# A minibinder against biotin synthesis protein BioC

The starting design is a 63-residue minibinder that rests two helices against a largely helical surface of biotin synthesis protein BioC from Bacteroidaceae. Every structure and effect described here is computed rather than measured.

Target sequence, possibly a single domain of the protein: MKQIYIIQRHHPRLLLFFAGWGADETPFKEYRPEDSDFMVCYDYRTLDFDKSGLDEYKEINVIGWSMGVWAASQVMPQLSLPITHSIAINGTPYPIDQHRGIPPAIFRGTLDGLTGASLHKFLRRMCADGTAFRAFLQVTPRRPLEELREELAEIERINAKASLKAGSFHWQQAVAGSNDRIIPPANQLQAWKESGTPARQTEDAHYQEELFRHYLQELWTNN

Starting binder: MEIMLSEDFSFEDAVAFLKVYKKREGVELTPEKIVELLVEQFGIKPERLTEDIARDILKKVDE

A model of the two together, with the target as the first chain:
């Protein structure tokens, strides 16, 4: 995966954010957690993770969004890092699952039908409304369509391996937006019920600036 | 009232996208290029993108 420091000032804390499919740092680079370094992870064509320098932090706060919840669930158990908080937003450890993730037929249809047009329709469905979509267009990721197709194909291929345990990483809490049109809210709640993770439901869409401002900035700010 | 170019895509959405495209690519746009981009990137039916609509979009993009 790609690992991009938004803030690298040698703070004793790190905010470690795992973004979704098709993301890069562009939508997230303006958030400023106080007294914290900030790293954005994306591009799950591989789950290879570079932990170099991360063991020097006293505290690591993990936020997963969308497919980032799955990616973090796969890589974090192996790293023995000083994780203080782990919060999942609009995601599940089961990326492709009829009842705990994206239904298999929907995932396959997205992968097989991926075009410039279907991608933008997907981005619109991520957002609450046209105003939110136009705001997202200002910060849309800079990744080529073929790279995004490869990413979905690799998520499917990696997830098909029986040796990977999605539930081995402990999420302390989860948030499921009731207006999430990408990962069914009921499926998110089912996944968290099965893992014993406390989950709360909000009225957020899949992509919501207020949600990211809260979990990538305000929660980590004294005042 | 929004002018809709498809079920979920407005005139304002087109302007917002094309302003970002112009800035990122460092290019000037034409009505013909606007139609090409909107068809390719949003699946807008070409018959919805009349010459007048494409020119109106271009005018807003360049404001």
């Amino acid at each position: 995966m790609k690992q991009i420091y938004i803030i690298q000032r040698h703070h004793p804390r790190l905010l470690l954010f795992f973004a979704g499919w098709g993301a890069d740092e562009t939508p997230f680079k303006e958030y400023r957690p106080e007294d914290s370094d900030f790293m954005v992870c994306y591009d799950y064509r591989t789950l290879d993770f570079d932990k170099s320098g991360l063991d020097e932090y006293k505290e690591i706060n993990v936020i997963g969004w969308s497919m980032g919840v799955w990616a973090a669930s796969q890589v974090m158990p192996q790293l023995s890092l000083p994780i203080t908080h782990s919060i999942a937003i609009n995601g599940t450890p089961y990326p492709i699952d009829q009842h705990r993730g994206i239904p298999p037929a929907i995932f396959r249809g997205t992968l097989d039908g991926l075009t410039g047009a279907s991608l933008h329709k997907f981005l619109r469905r991520m957002c609450a409304d046209g105003t939110a979509f136009r705001a997202f267009l200002q910060v849309t990721p800079r990744r080529p369509l073929e790279e995004l197709r490869e990413e979905l194909a690799e998520i499917e291929r990696i997830n098909a391996k029986a040796s990977l345990k999605a539930g081995s990483f402990h999420w302390q809490q989860a948030v499921a937006g009731s207006n999430d049109r990408i990962i069914p809210p009921a499926n998110q709640l089912q996944a968290w019920k099965e893992s014993g993770t406390p989950a709360r439901q909000t009225e957020d869409a899949h992509y919501q600036e207020e949600l990211f401002r809260h979990y990538l900035q305000e929660l980590w700010t004294n005042n | 009232m929004e002018i809709m170019l498809s079920e979920d895509f407005s005139f304002e959405d087109a302007v917002a996208f094309l302003k970002v495209y112009k800035k990122r690519e460092g290019v000037e746009l034409t009505p013909e290029k606007i139609v090409e981009l909107l068809v390719e990137q949003f699946g807008i039916k070409p018959e919805r993108l009349t010459e007048d609509i494409a020119r109106d979009i271009l005018k807003k993009v360049d404001e």

From the binder's first helix, Glu12 and Asp13 form salt bridges with target Arg134, as does Glu2 from the preceding loop. Binder Phe9, Ala16, Phe17 and Val20 lie against target Phe133, Arg134, Leu137 and Gln138, respectively, while Arg24 reaches a target loop. From the second helix, Gln41 and Phe42 meet target His120.

## 1. Gln41Asp

Following Gln41Asp, the predicted complex is less stable. Binder Gln41 leans on target His120 and hydrogen-bonds to it through the backbone. Aspartate is shorter and charged, but the mutant cannot be placed reliably, so its contacts are unknown. The starting sequence remains the working design.

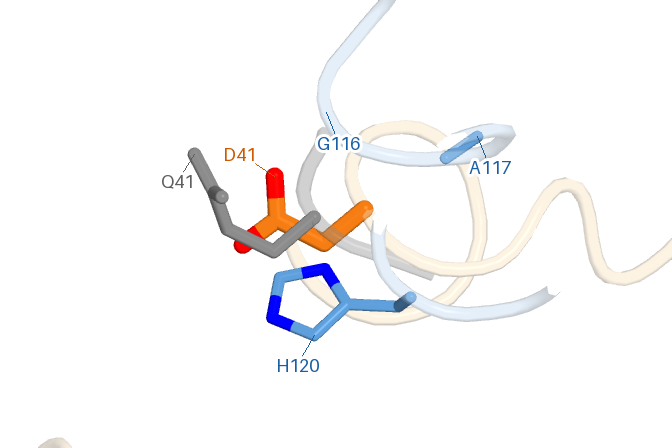
Gln41Asp, with the old side chain in gray, the new in orange, and target Gly116, Ala117 and His120 in blue. In every panel, a dashed line is a polar contact in that particular model; the description keeps to bonds found in a majority of the models.

## 2. Phe42Arg

Once Phe42Arg is introduced, the modelled interaction weakens greatly. The original ring sits against target His120 and Phe133, whereas the mutant has no dependable placement. A charged group probably suits this aromatic patch poorly, and Phe42 stays.

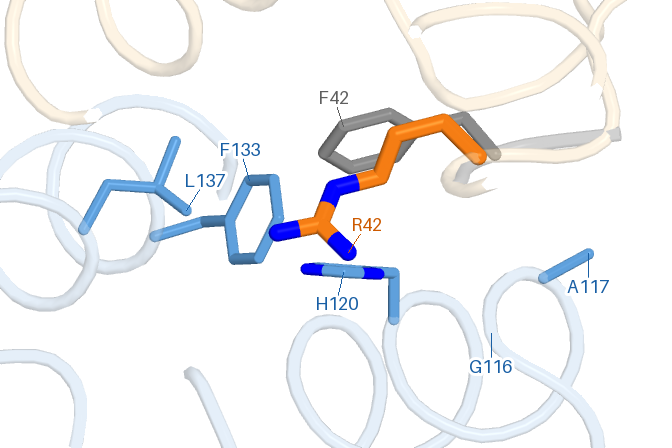
Phe42Arg laid onto the earlier pose, with target Gly116, Ala117, His120, Phe133 and Leu137.

## 3. Glu12Asp + Phe17Trp

Here Glu12Asp + Phe17Trp is examined, and predicted binding is much diminished. One change shortens the acid paired with target Arg134, and the other enlarges the ring against target Leu137. The new arrangement is uncertain, and lost reach cannot be separated from crowding as the cause. Neither change is kept.

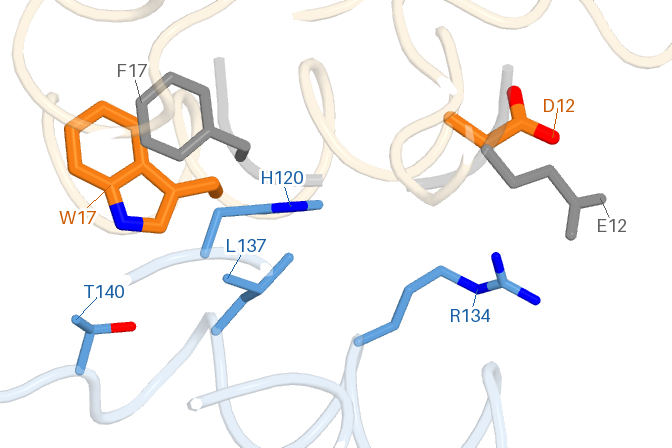
Glu12Asp + Phe17Trp, with target His120, Arg134, Leu137 and Thr140.

## 4. Glu12Leu

The Glu12Leu mutant is predicted to bind about as well as the working design. Leucine gives up the salt bridge but still lies along target Arg134, while binder Phe9 loses contact with target Phe133. This suggests that side-chain packing can stand in for charge at position 12. The change is not carried forward.

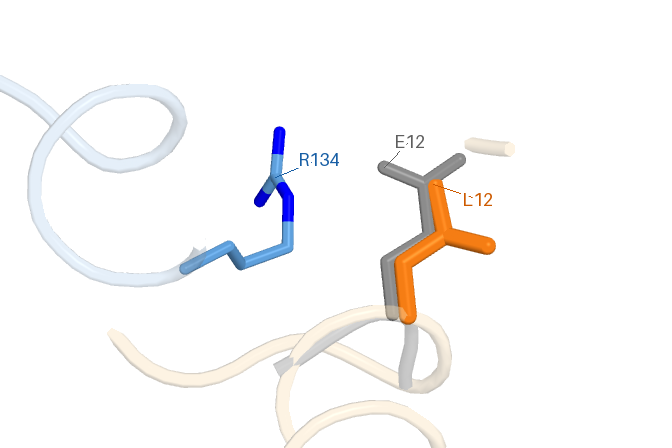
Glu12Leu beside target Arg134.

## 5. Glu40Ser

In this binder, Glu40Ser sharply reduces computed binding and is discarded. Glu40, in the second helix, only grazes target Gly116 and Ala117, and the mutant's position is unresolved. Such marginal contacts do not explain the loss.

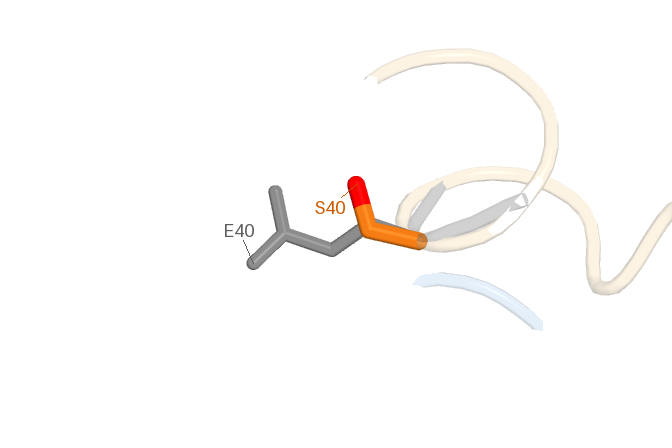
Glu40Ser laid onto the earlier pose, with no target residue near enough to draw.

## 6. Arg24Ser

Following Arg24Ser, the modelled complex is far less stable. Binder Arg24 hydrogen-bonds to the backbone of target Thr140 and lies against target Arg142 despite their like charges. No reliable geometry emerges with serine, which is probably too short to reach this loop. Arginine is retained.

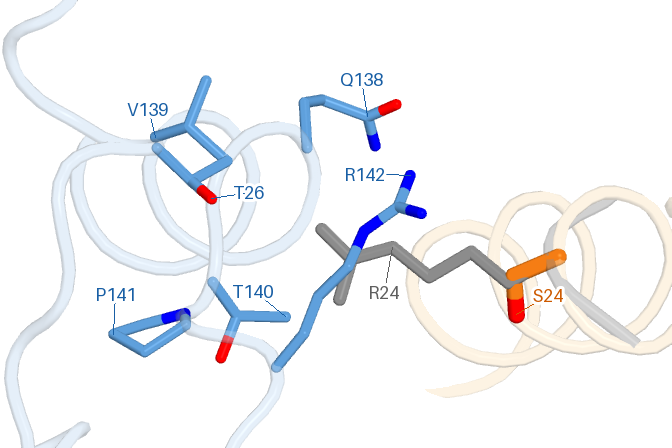
Arg24Ser laid onto the earlier pose, with target Thr26 and Gln138 through Arg142.

## 7. Arg24Lys

Once Arg24Lys is introduced, the predicted interaction weakens severely, leaving no trustworthy view of the contacts. Lysine preserves the charge and much of the length. Taken with the serine result, this implies that the target loop favors arginine's flat guanidinium group, which can both stack and donate hydrogen bonds. Arg24 stays.

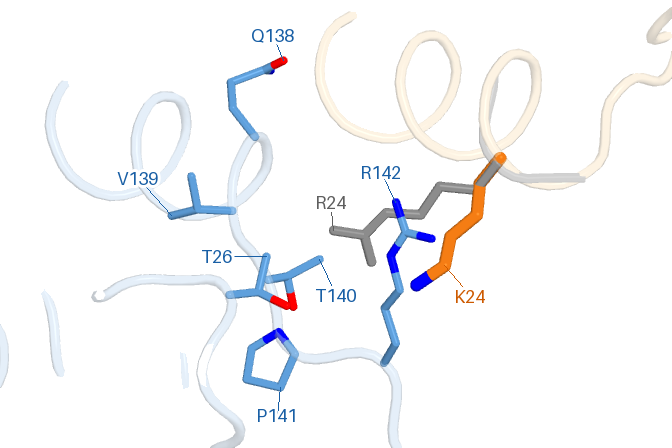
Arg24Lys laid onto the earlier pose, with target Thr26 and Gln138 through Arg142.

## 8. Asp13Met

Here the change is Asp13Met, and expected binding falls steeply. Binder Asp13 touches target Phe133 and pairs with target Arg134. Methionine's contacts cannot be assigned, but it cannot form that salt bridge, which may matter more than the one from position 12. The aspartate is kept.

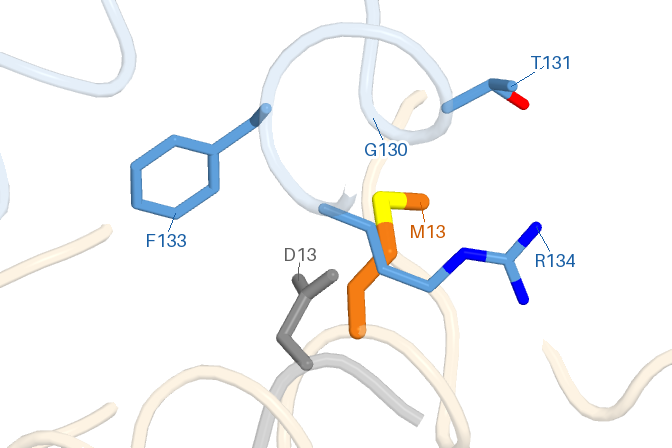
Asp13Met, with target Gly130, Thr131, Phe133 and Arg134.

## 9. Glu12Tyr

The Glu12Tyr mutant is predicted to bind far worse and is set aside. Its placement is uncertain. Since leucine is tolerated here, losing the salt bridge to target Arg134 seems an insufficient explanation, and the bulky ring may simply fit badly.

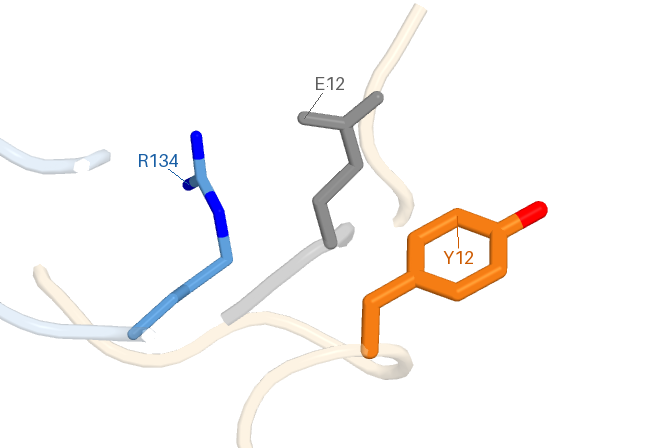
Glu12Tyr beside target Arg134.

## 10. Ala16Val

In this binder, Ala16Val greatly boosts predicted binding. Alanine contacts only target Arg134, whereas valine also reaches Gln138, a helical turn further along. The branched side chain plausibly fills space between them.

Elsewhere, binder Ser10 gains a hydrogen bond to target Arg134, while binder Val20 and Phe42 ease away from target Gln138 and Phe133, respectively. This mutant becomes the working design.

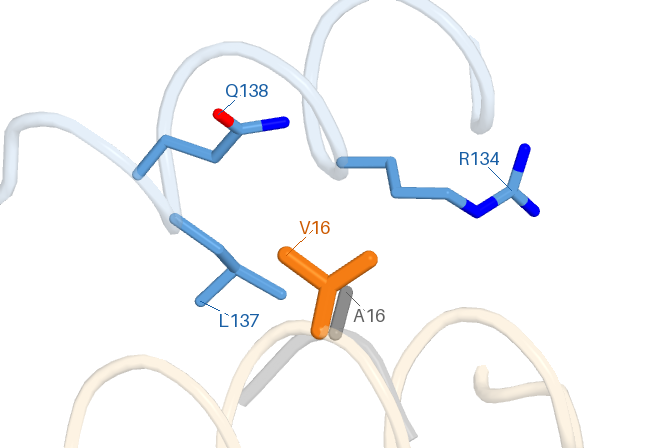
Ala16Val, with target Arg134, Leu137 and Gln138.

## 11. Glu25Lys

Following Glu25Lys, the computed complex is more stable. Neither residue at this first-helix position touches the target consistently, so direct contacts do not explain the gain. The charge reversal may act within the binder. Lys25 joins Val16 in the working design.

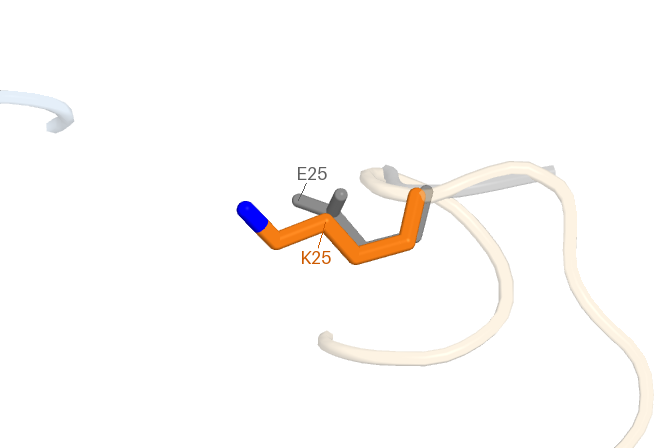
Glu25Lys, with no target residue near enough to draw.

## 12. Val20Leu + Thr30Ser

Once Val20Leu + Thr30Ser is introduced, the modelled interaction becomes much weaker. In the working design, Val20 brushes target Leu137 and Gln138, and the binder's loop residue Thr30 makes no lasting contact. Leucine might crowd the interface, but the mutant's geometry is unresolved and either change could be responsible. Both are dropped.

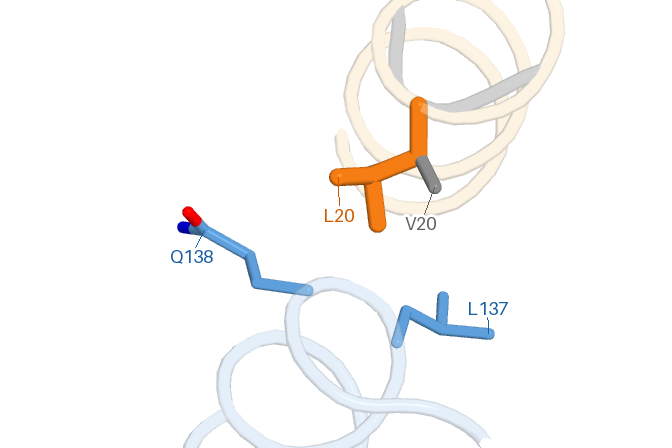
Val20Leu laid onto the earlier pose, with target Leu137 and Gln138.

## 13. Gln41Asp

Here Gln41Asp is examined in the updated working design, and predicted binding is diminished. Aspartate keeps both the backbone hydrogen bond and the packing with target His120, so the contacts leave the decline unexplained. Glutamine, preferred in both backgrounds, stays.

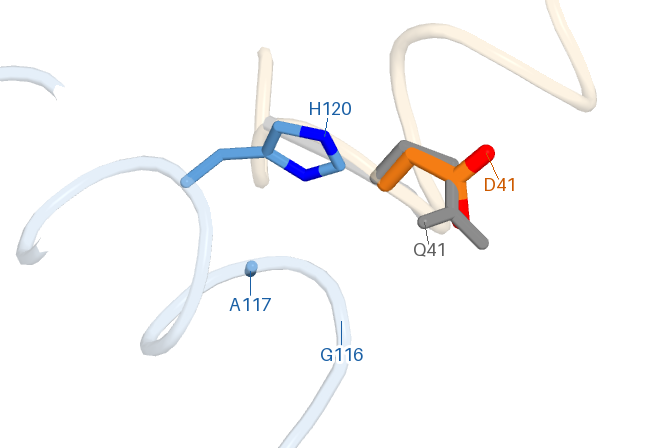
Gln41Asp, with target Gly116, Ala117 and His120.

## 14. Ala14Val + Phe42Met

The Ala14Val + Phe42Met mutant is predicted to bind far better. Position 14, in the first helix, has no persistent target contact before or after. At position 42, phenylalanine's contact with target His120 gives way to methionine's with target Phe133.

The binder's loop also engages, with Asp8 against target Lys121 and Phe9 against target His120 and Lys121. Meanwhile, binder Glu12 loses its salt bridge and Gln41 its packing with target His120. Flexible methionine may permit this resettling, or valine may adjust the binder internally, but neither is tested alone. Both enter the working design.

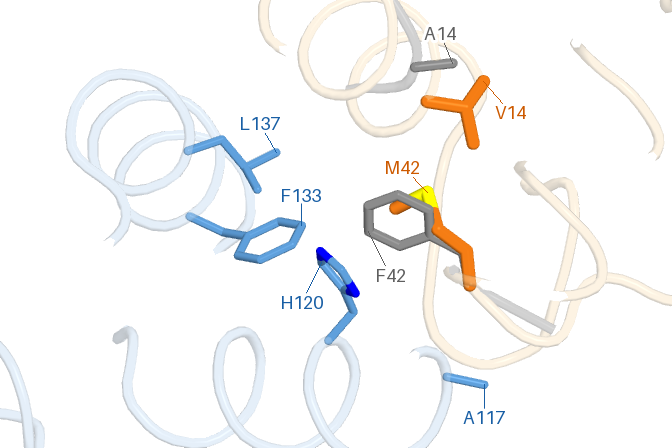
Ala14Val + Phe42Met, with target Ala117, His120, Phe133 and Leu137.

## 15. Glu40Tyr

In this binder, Glu40Tyr strongly reduces expected binding. Binder Glu40 now shares a backbone-to-backbone hydrogen bond with target Ala117, while the mutant cannot be positioned with confidence. That bond needs no particular side chain, so the serine and tyrosine results hint at an indirect role for glutamate, perhaps in supporting its helix. Glu40 remains.

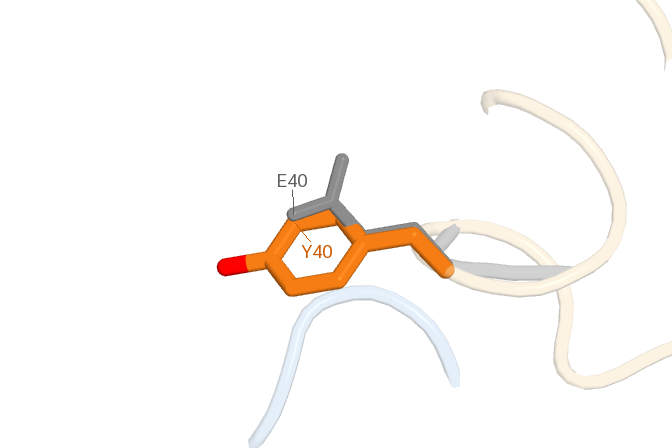
Glu40Tyr laid onto the earlier pose, with no target residue near enough to draw.

## 16. Val20Ser

Following Val20Ser, the predicted complex is far less stable. Valine rests against target Gln138 in the working design, whereas serine hydrogen-bonds to the backbone of target Leu137. Binder Arg24 loses its hydrogen bonds to target Thr140, and binder Met42 leaves target Phe133. The new polar contact apparently cannot replace nonpolar packing that helps align the interface. Val20 is retained.

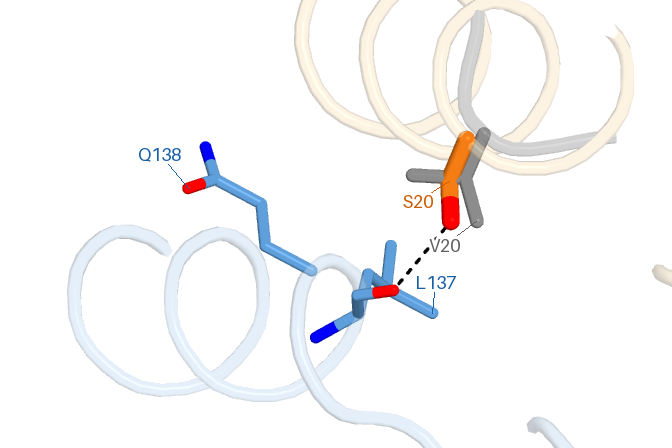
Val20Ser, with target Leu137 and Gln138.

## The resulting design and what the target favors

The best design overall carries Ala14Val + Ala16Val + Glu25Lys + Phe42Met. It is predicted to bind far better than the start, with a confidently modelled interface.

Final binder: MEIMLSEDFSFEDVVVFLKVYKKRKGVELTPEKIVELLVEQMGIKPERLTEDIARDILKKVDE

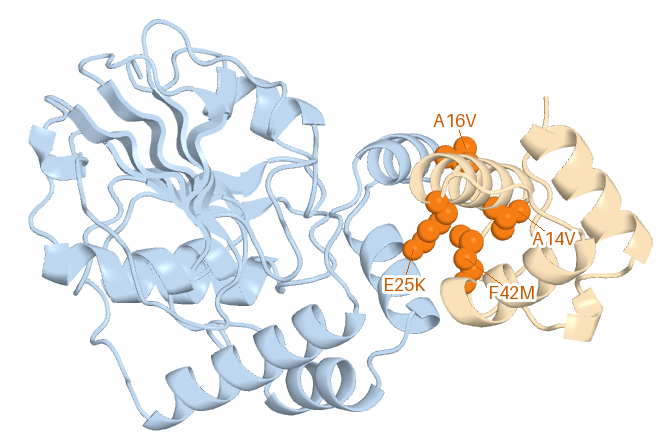
The whole final complex, with the target in pale blue, the binder in pale orange and side chains differing from the start as orange spheres.

The predictions favor a binder that combines nonpolar packing along target Phe133 to Gln138 with specific polar anchors. On the binder, this means aspartate at 13 to pair with target Arg134, compact valines at 16 and 20, and arginine at 24 to hydrogen-bond with target Thr140. Position 12 accepts glutamate or leucine, so its charge appears dispensable.

Around target His120 and Phe133, the favored arrangement includes binder Phe9 and Phe17, with Glu40 and Gln41 supplying backbone hydrogen bonds. Position 42 prefers a nonpolar side chain, with methionine faring best when accompanied by Val14. Away from the contacts, lysine is favored over glutamate at 25.

The predictions argue against tyrosine at 12, methionine at 13, serine at 20, serine or tyrosine at 40, aspartate at 41 and arginine at 42. Larger residues at 17 and 20 are suspect, although each is tested only alongside another change. At 24, they disfavor both serine and the seemingly conservative lysine.